Interviewer: How does an antibody grip a surface that mixes greasy leucines with positively charged arginines and exposed backbone? That is the problem posed by this winged helix-turn-helix domain-containing protein from Pseudomonadota.

The target is: MPTAEAVLKRAGKPLRVREIVERAVAAGNLESAGSTPENTLSALLQRNISRLGAASKFKKVGPGLYQLRGRD

The starting antibody Fv is: VH: QVQLQESGPGLVKPSETLSLTCTVSGYSIGSNVAWGWIRQPPGKGLEWIGSISSDGRTNYNPSLKTRVTISVDTSKNQFSLKLSSVTAADTAVYYCARLSELEDWRLGFYSLANDIWGQGTMVTVSS VL: QSALTQPPSASGSPGQSVTISCTGTSSDIGGDDFVSWYQQHPGKAPKLMIYEVSNRYSGVPDRFSGSKSGNTASLTVSGLQAEDEADYYCSSVADTDYDVFGGGTKLTVL

Designer: Every structure and effect here is a model's prediction, untested by experiment. HC and LC mark the antibody's heavy and light chains, each numbered sequentially; unmarked residues belong to the target. Each variant is compared with the template, the best design so far.

Interviewer: What does HC p.Gly108Pro do?

Designer: It is predicted to bind worse. Proline keeps this CDR-H3 position's backbone hydrogen bond with Thr3 and adds side-chain contact, but LC Asp97 loses its bond to Ser50. The loop may need glycine's flexibility.

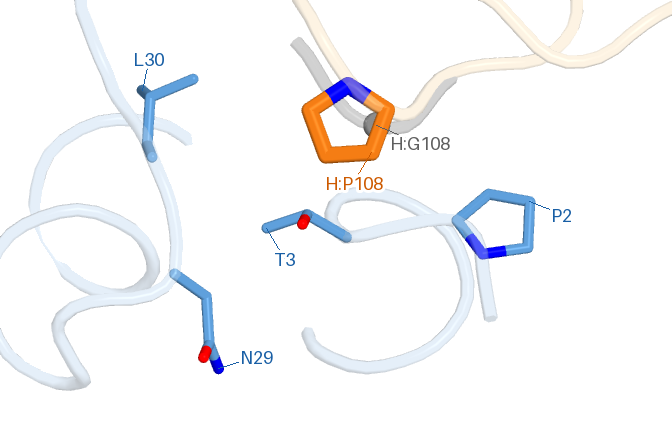
HC p.Gly108Pro near Pro2 and Thr3, with old side chains gray, new ones orange and target residues blue. In every panel, a dashed line is a polar contact in that particular model; only those that persist from model to model count as bonds in the text.

Interviewer: And HC p.Asn59His with LC p.Tyr98Phe + p.Asp99Met?

Designer: The predicted effect is strongly negative, with no reliable placement of the antibody. All three original residues lie by Arg51, and LC Asp99 forms salt bridges with it and Arg47. Removing that charge is a plausible cause, though not an isolated one.

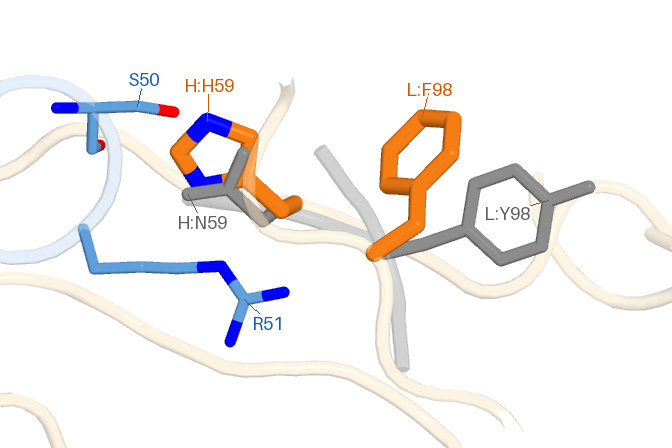
HC p.Asn59His and LC p.Tyr98Phe laid onto the template's pose, near Ser50 and Arg51.

Interviewer: What about HC p.Asp55Ser + p.Leu99Asn with LC p.Tyr98Asp?

Designer: This is predicted to bind far worse, and its pose is uncertain. In the template, HC Asp55 bonds to Ala54's backbone and HC Leu99 rests against Arg51. Arginine has a hydrocarbon stem, which asparagine may cover less well than leucine.

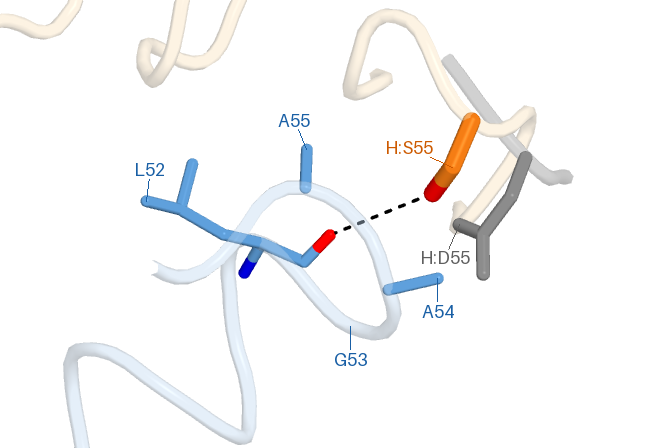
HC p.Asp55Ser beside the target stretch from Leu52 to Ala55.

Interviewer: How does HC p.Arg57Pro + p.Leu99Arg + p.Gly108Ser fare?

Designer: It too is predicted to bind far worse, without a trustworthy pose. Proline cannot reproduce HC Arg57's bond to Ser50's backbone, and HC Arg99 would put a positive charge beside Arg51. Either could hurt, as could losing the glycine.

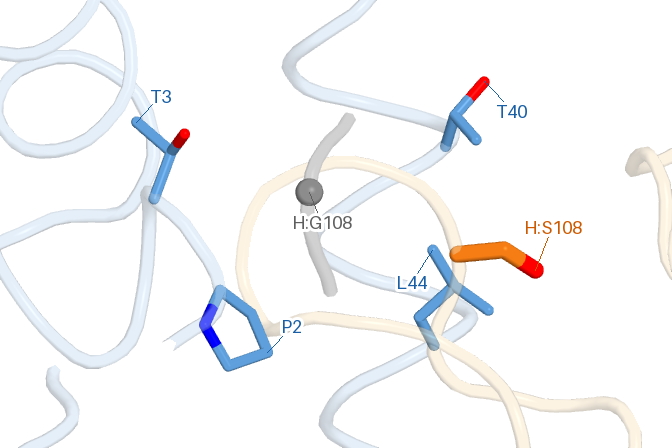
HC p.Gly108Ser laid onto the template's pose, with Pro2, Thr3, Thr40 and Leu44.

Interviewer: And HC p.Asp55Thr + p.Leu99Lys with LC p.Asp97Glu?

Designer: Again the predicted effect is strongly negative and the pose unresolved. Lysine may repel Arg51, while lengthening LC Asp97 could disturb its bond to Ser50. These last three variants all replace HC Leu99, which suggests it matters, although it never changes alone.

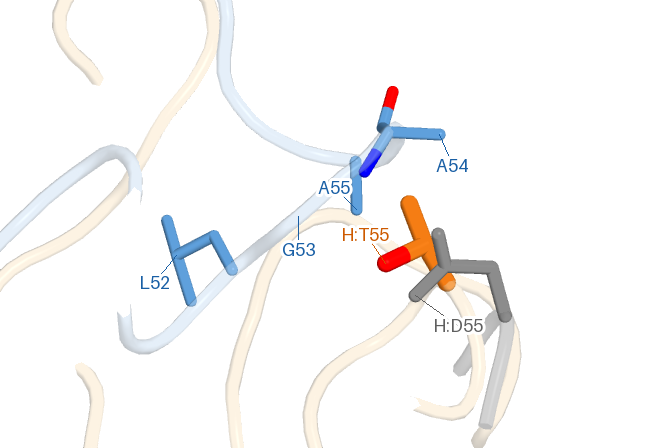
HC p.Asp55Thr laid onto the template's pose, beside Leu52 through Ala55.

Interviewer: What happens with LC p.Asp32Leu + p.Asp33Ser + p.Phe34Tyr?

Designer: The predicted effect is about neutral, so the template stays. In CDR-L1, tyrosine keeps phenylalanine's contacts with Ala43, Leu44 and Arg47 and adds a bond to Ala43's backbone. The other two positions hardly reach the target, before or after.

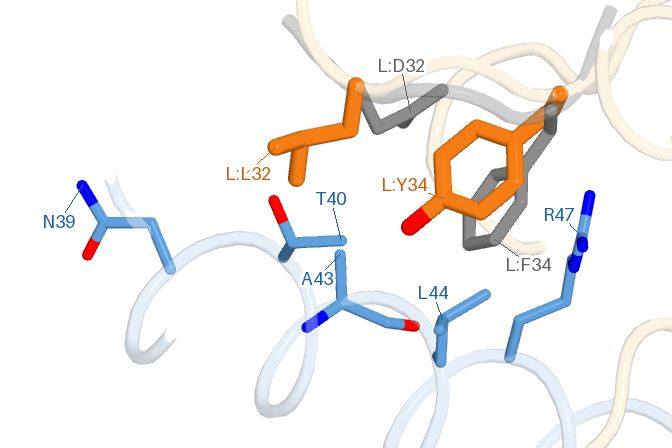
LC p.Asp32Leu + p.Phe34Tyr near Thr40, Ala43, Leu44 and Arg47.

Interviewer: And LC p.Val93Thr?

Designer: It is predicted to bind better and becomes the template. Threonine is shaped like valine, so this CDR-L3 residue still leans on Arg47, but its hydroxyl adds a hydrogen bond. LC Glu52 gains a salt bridge to that arginine, while HC Leu112 loses its backbone bond there. A polar partner seems to suit Arg47's charged tip.

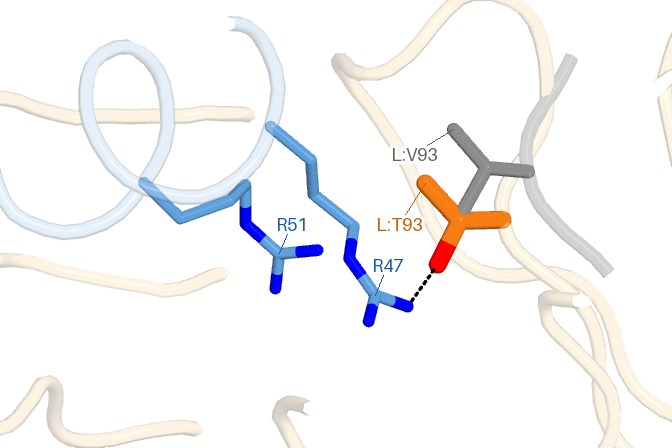
LC p.Val93Thr with Arg47 and Arg51.

Interviewer: What of HC p.Arg57Ile + p.Arg106Thr with LC p.Phe34Tyr?

Designer: The predicted effect is negative. Isoleucine only grazes Ser50 and Gly53, where arginine made firm contact, perhaps because it is shorter. HC Thr106 stays peripheral, LC Tyr34 loses touch with Ala43, and LC Glu52's salt bridge disappears.

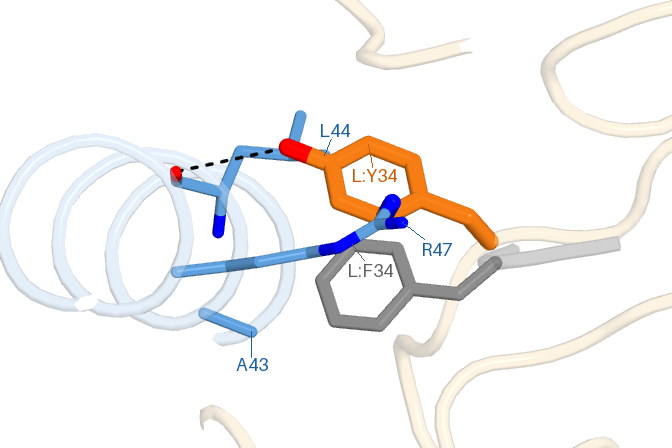
LC p.Phe34Tyr with Ala43, Leu44 and Arg47.

Interviewer: How about LC p.Asp32Tyr?

Designer: This variant is predicted to bind worse. The ring touches Ala43 just as aspartate did, while HC Ser51, HC Ser53 and HC Tyr110 lose hydrogen bonds to the target. The local contacts do not explain those distant losses.

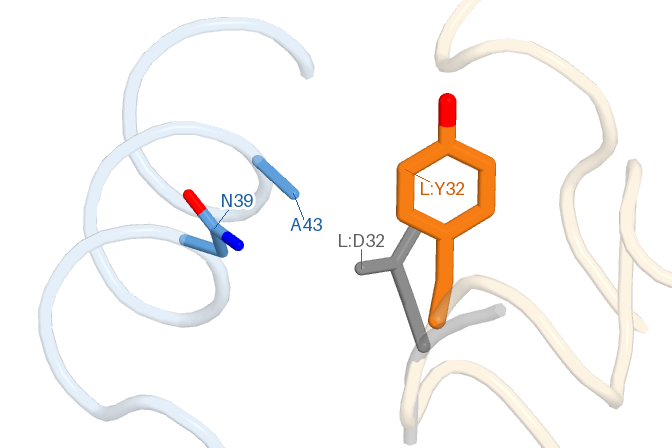
LC p.Asp32Tyr near Asn39 and Ala43.

Interviewer: And HC p.Ser53Asp + p.Arg57Met with LC p.Phe34Asp?

Designer: The predicted effect is negative. LC Asp34 gains a salt bridge with Arg47 but gives up Ala43 and Leu44. In CDR-H2, HC Asp53 loses serine's bond to Leu52's backbone, and HC Met57 makes no lasting contact. The new charge pair apparently cannot cover those losses.

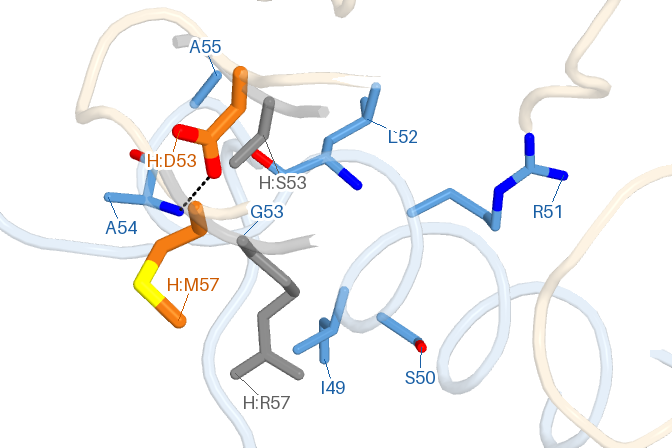
HC p.Ser53Asp + p.Arg57Met along the target from Ile49 to Ala55.

Interviewer: What does HC p.Asp55Ser + p.Arg57Lys with LC p.Phe34Ile do?

Designer: It is predicted to bind about as well as the template, which stays. HC Ser55 bonds to Leu52's backbone in place of Ala54's, HC Lys57 bonds to Ser50's backbone, and isoleucine covers the same residues as phenylalanine. HC Ser51's bond to Arg51 is lost, so gains and losses may cancel.

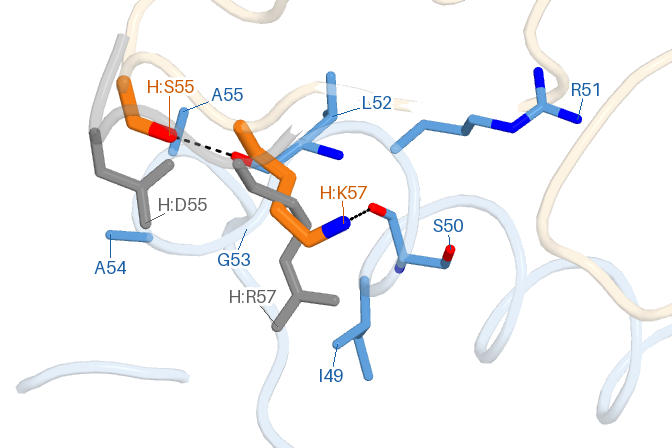
HC p.Asp55Ser + p.Arg57Lys along the target from Ile49 to Ala55.

Interviewer: And HC p.Leu112Phe?

Designer: This single swap is predicted to bind far worse. Leucine nestles among Arg47, Arg51 and Leu52; the ring trades Arg51 for Asn48. HC Glu101 also loses its Leu52 contact and its salt bridge with Lys57. The space probably cannot take a larger, rigid side chain without displacing its neighbors.

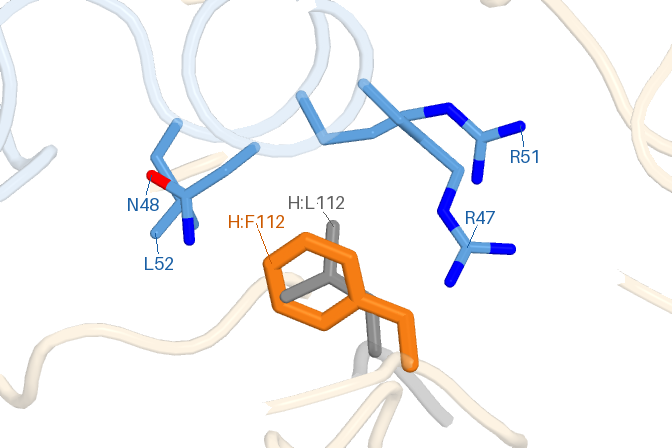
HC p.Leu112Phe among Arg47, Asn48, Arg51 and Leu52.

Interviewer: What about HC p.Asp55Asn + p.Tyr110Ile with LC p.Phe34Gly?

Designer: The predicted effect is negative. Asparagine keeps the bond to Ala54. Isoleucine reaches Leu44 and Leu45 but cannot make tyrosine's hydrogen bonds to Glu5 and Lys57, and glycine abandons Ala43 and Leu44. Either loss could be responsible.

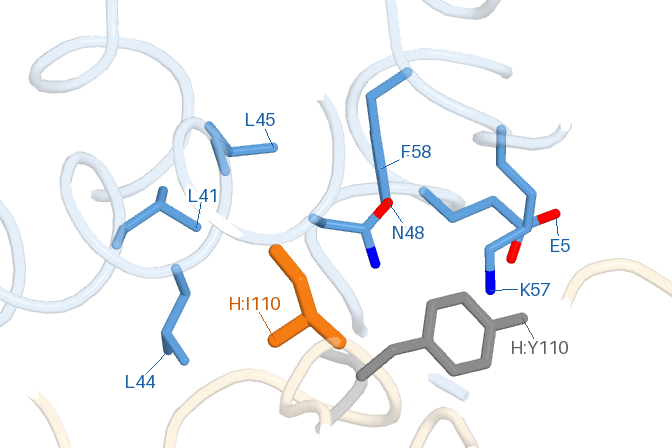
HC p.Tyr110Ile with Glu5, Leu44, Leu45, Lys57 and Phe58.

Interviewer: And HC p.Arg57Lys with LC p.Asp32Tyr + p.Phe34Ile?

Designer: The combination is predicted to bind better and becomes the template. Lysine adds a bond to Ser50's backbone, isoleucine holds Ala43 and Leu44 while releasing Arg47, and tyrosine now reaches Thr40 as well as Ala43. The CDR-L1 backbone also gains bonds to Thr36 and Thr40. Tyrosine alone was unfavorable, so the smaller LC Ile34 may let that loop settle differently, but no swap can take sole credit.

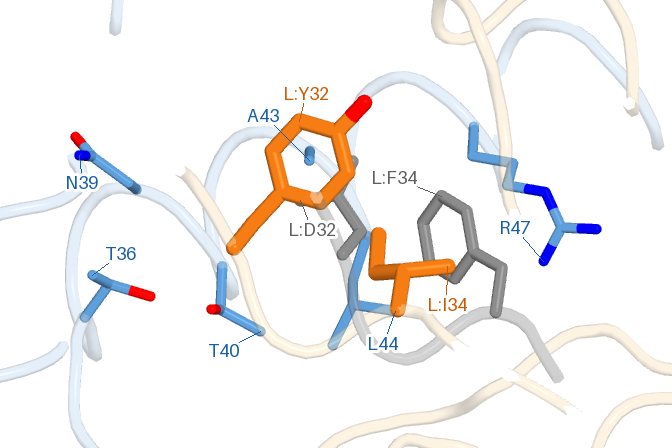
LC p.Asp32Tyr + p.Phe34Ile near Thr36, Thr40, Ala43 and Leu44.

Interviewer: How does HC p.Arg106Ala with LC p.Tyr32Asp + p.Asp99Glu fare?

Designer: Its predicted effect is strongly negative. LC Asp32 still touches Thr40 and Ala43, LC Glu99 keeps the arginine salt bridges, and HC Ala106 gains a backbone bond with Ser32. LC Gly31 and LC Thr96 lose bonds to Thr36 and Arg51, hinting at shifted loops, but the contacts hardly explain so large a drop.

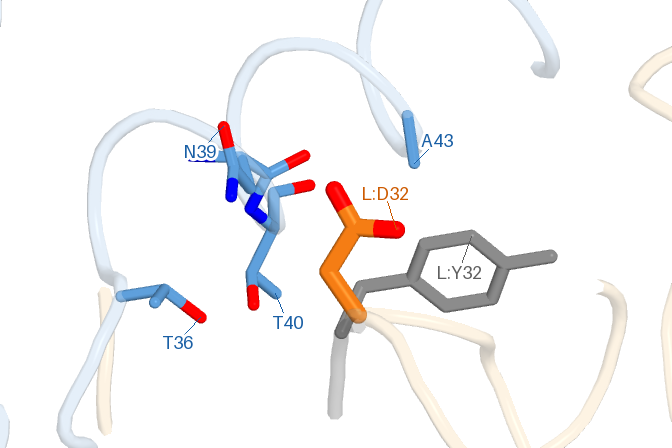
LC p.Tyr32Asp near Thr36, Asn39, Thr40 and Ala43.

Interviewer: And HC p.Asp55Ser + p.Asp104Ser with LC p.Asn55Asp?

Designer: It is predicted to bind better, and all three swaps are kept. HC Ser55 bonds to the backbones of Leu52 and Ala54 and adds contact with Ala55, while HC Ser53 regains its bond to Leu52. A small hydroxyl may fit this stretch well, although earlier variants carrying it brought no gain. The other swaps make no lasting target contact, but could act indirectly.

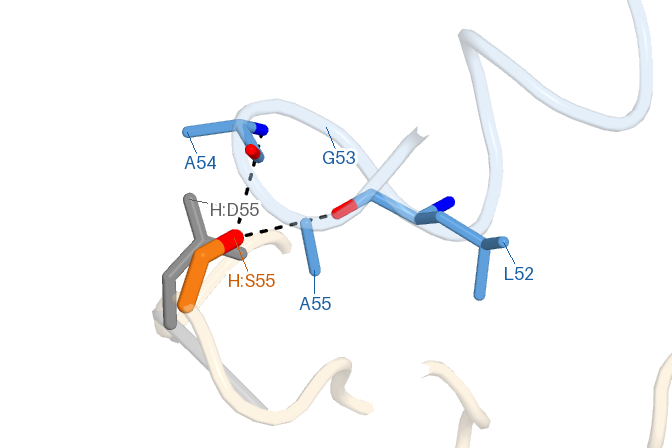
HC p.Asp55Ser beside Leu52, Gly53, Ala54 and Ala55.

Interviewer: Which design comes out best overall?

Designer: That last one, which is predicted to bind far better than the start, with a confidently modelled interface. It carries HC p.Asp55Ser + p.Arg57Lys + p.Asp104Ser and LC p.Asp32Tyr + p.Phe34Ile + p.Asn55Asp + p.Val93Thr.

Its sequence is: VH: QVQLQESGPGLVKPSETLSLTCTVSGYSIGSNVAWGWIRQPPGKGLEWIGSISSSGKTNYNPSLKTRVTISVDTSKNQFSLKLSSVTAADTAVYYCARLSELESWRLGFYSLANDIWGQGTMVTVSS VL: QSALTQPPSASGSPGQSVTISCTGTSSDIGGYDIVSWYQQHPGKAPKLMIYEVSDRYSGVPDRFSGSKSGNTASLTVSGLQAEDEADYYCSSTADTDYDVFGGGTKLTVL

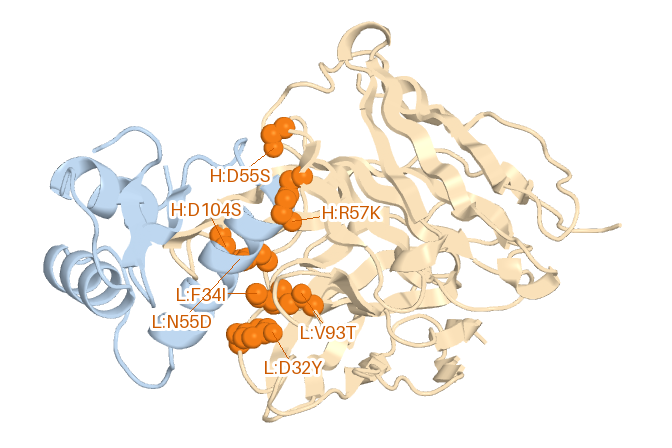
The whole final complex, target pale blue and antibody pale orange, with side chains that differ from the start as orange spheres.

Interviewer: So what does this target want from a binder?

Designer: The predictions favor surrounding Arg47 and Arg51 with both kinds of chemistry: HC Leu99 and HC Leu112 against their stems, and LC Asp99 and LC Glu52 for their charge. LC Thr93 is preferred to valine, though its hydrogen bond is absent from the final model.

HC Phe109, never varied, covers the greasy patch of Leu41, Leu44, Leu45 and Phe58. Beside it, the predictions favor flexible HC Gly108 and HC Tyr110, whose hydroxyl can serve Glu5 and Lys57. The backbone from Ser50 to Ala55 suits hydrogen-bond donors, here HC Ser53, HC Ser55 and HC Lys57. Ala43 and Leu44 suit nonpolar cover from LC Ile34, with LC Tyr32 favored only in combination.

The clearest things to avoid are phenylalanine at HC 112 and proline at HC 108. On the weaker evidence of combined swaps, also avoid polar or positive residues at HC 99, nonpolar ones at HC 57, replacing LC Asp99, and stripping the hydrophobic side chain from LC 34.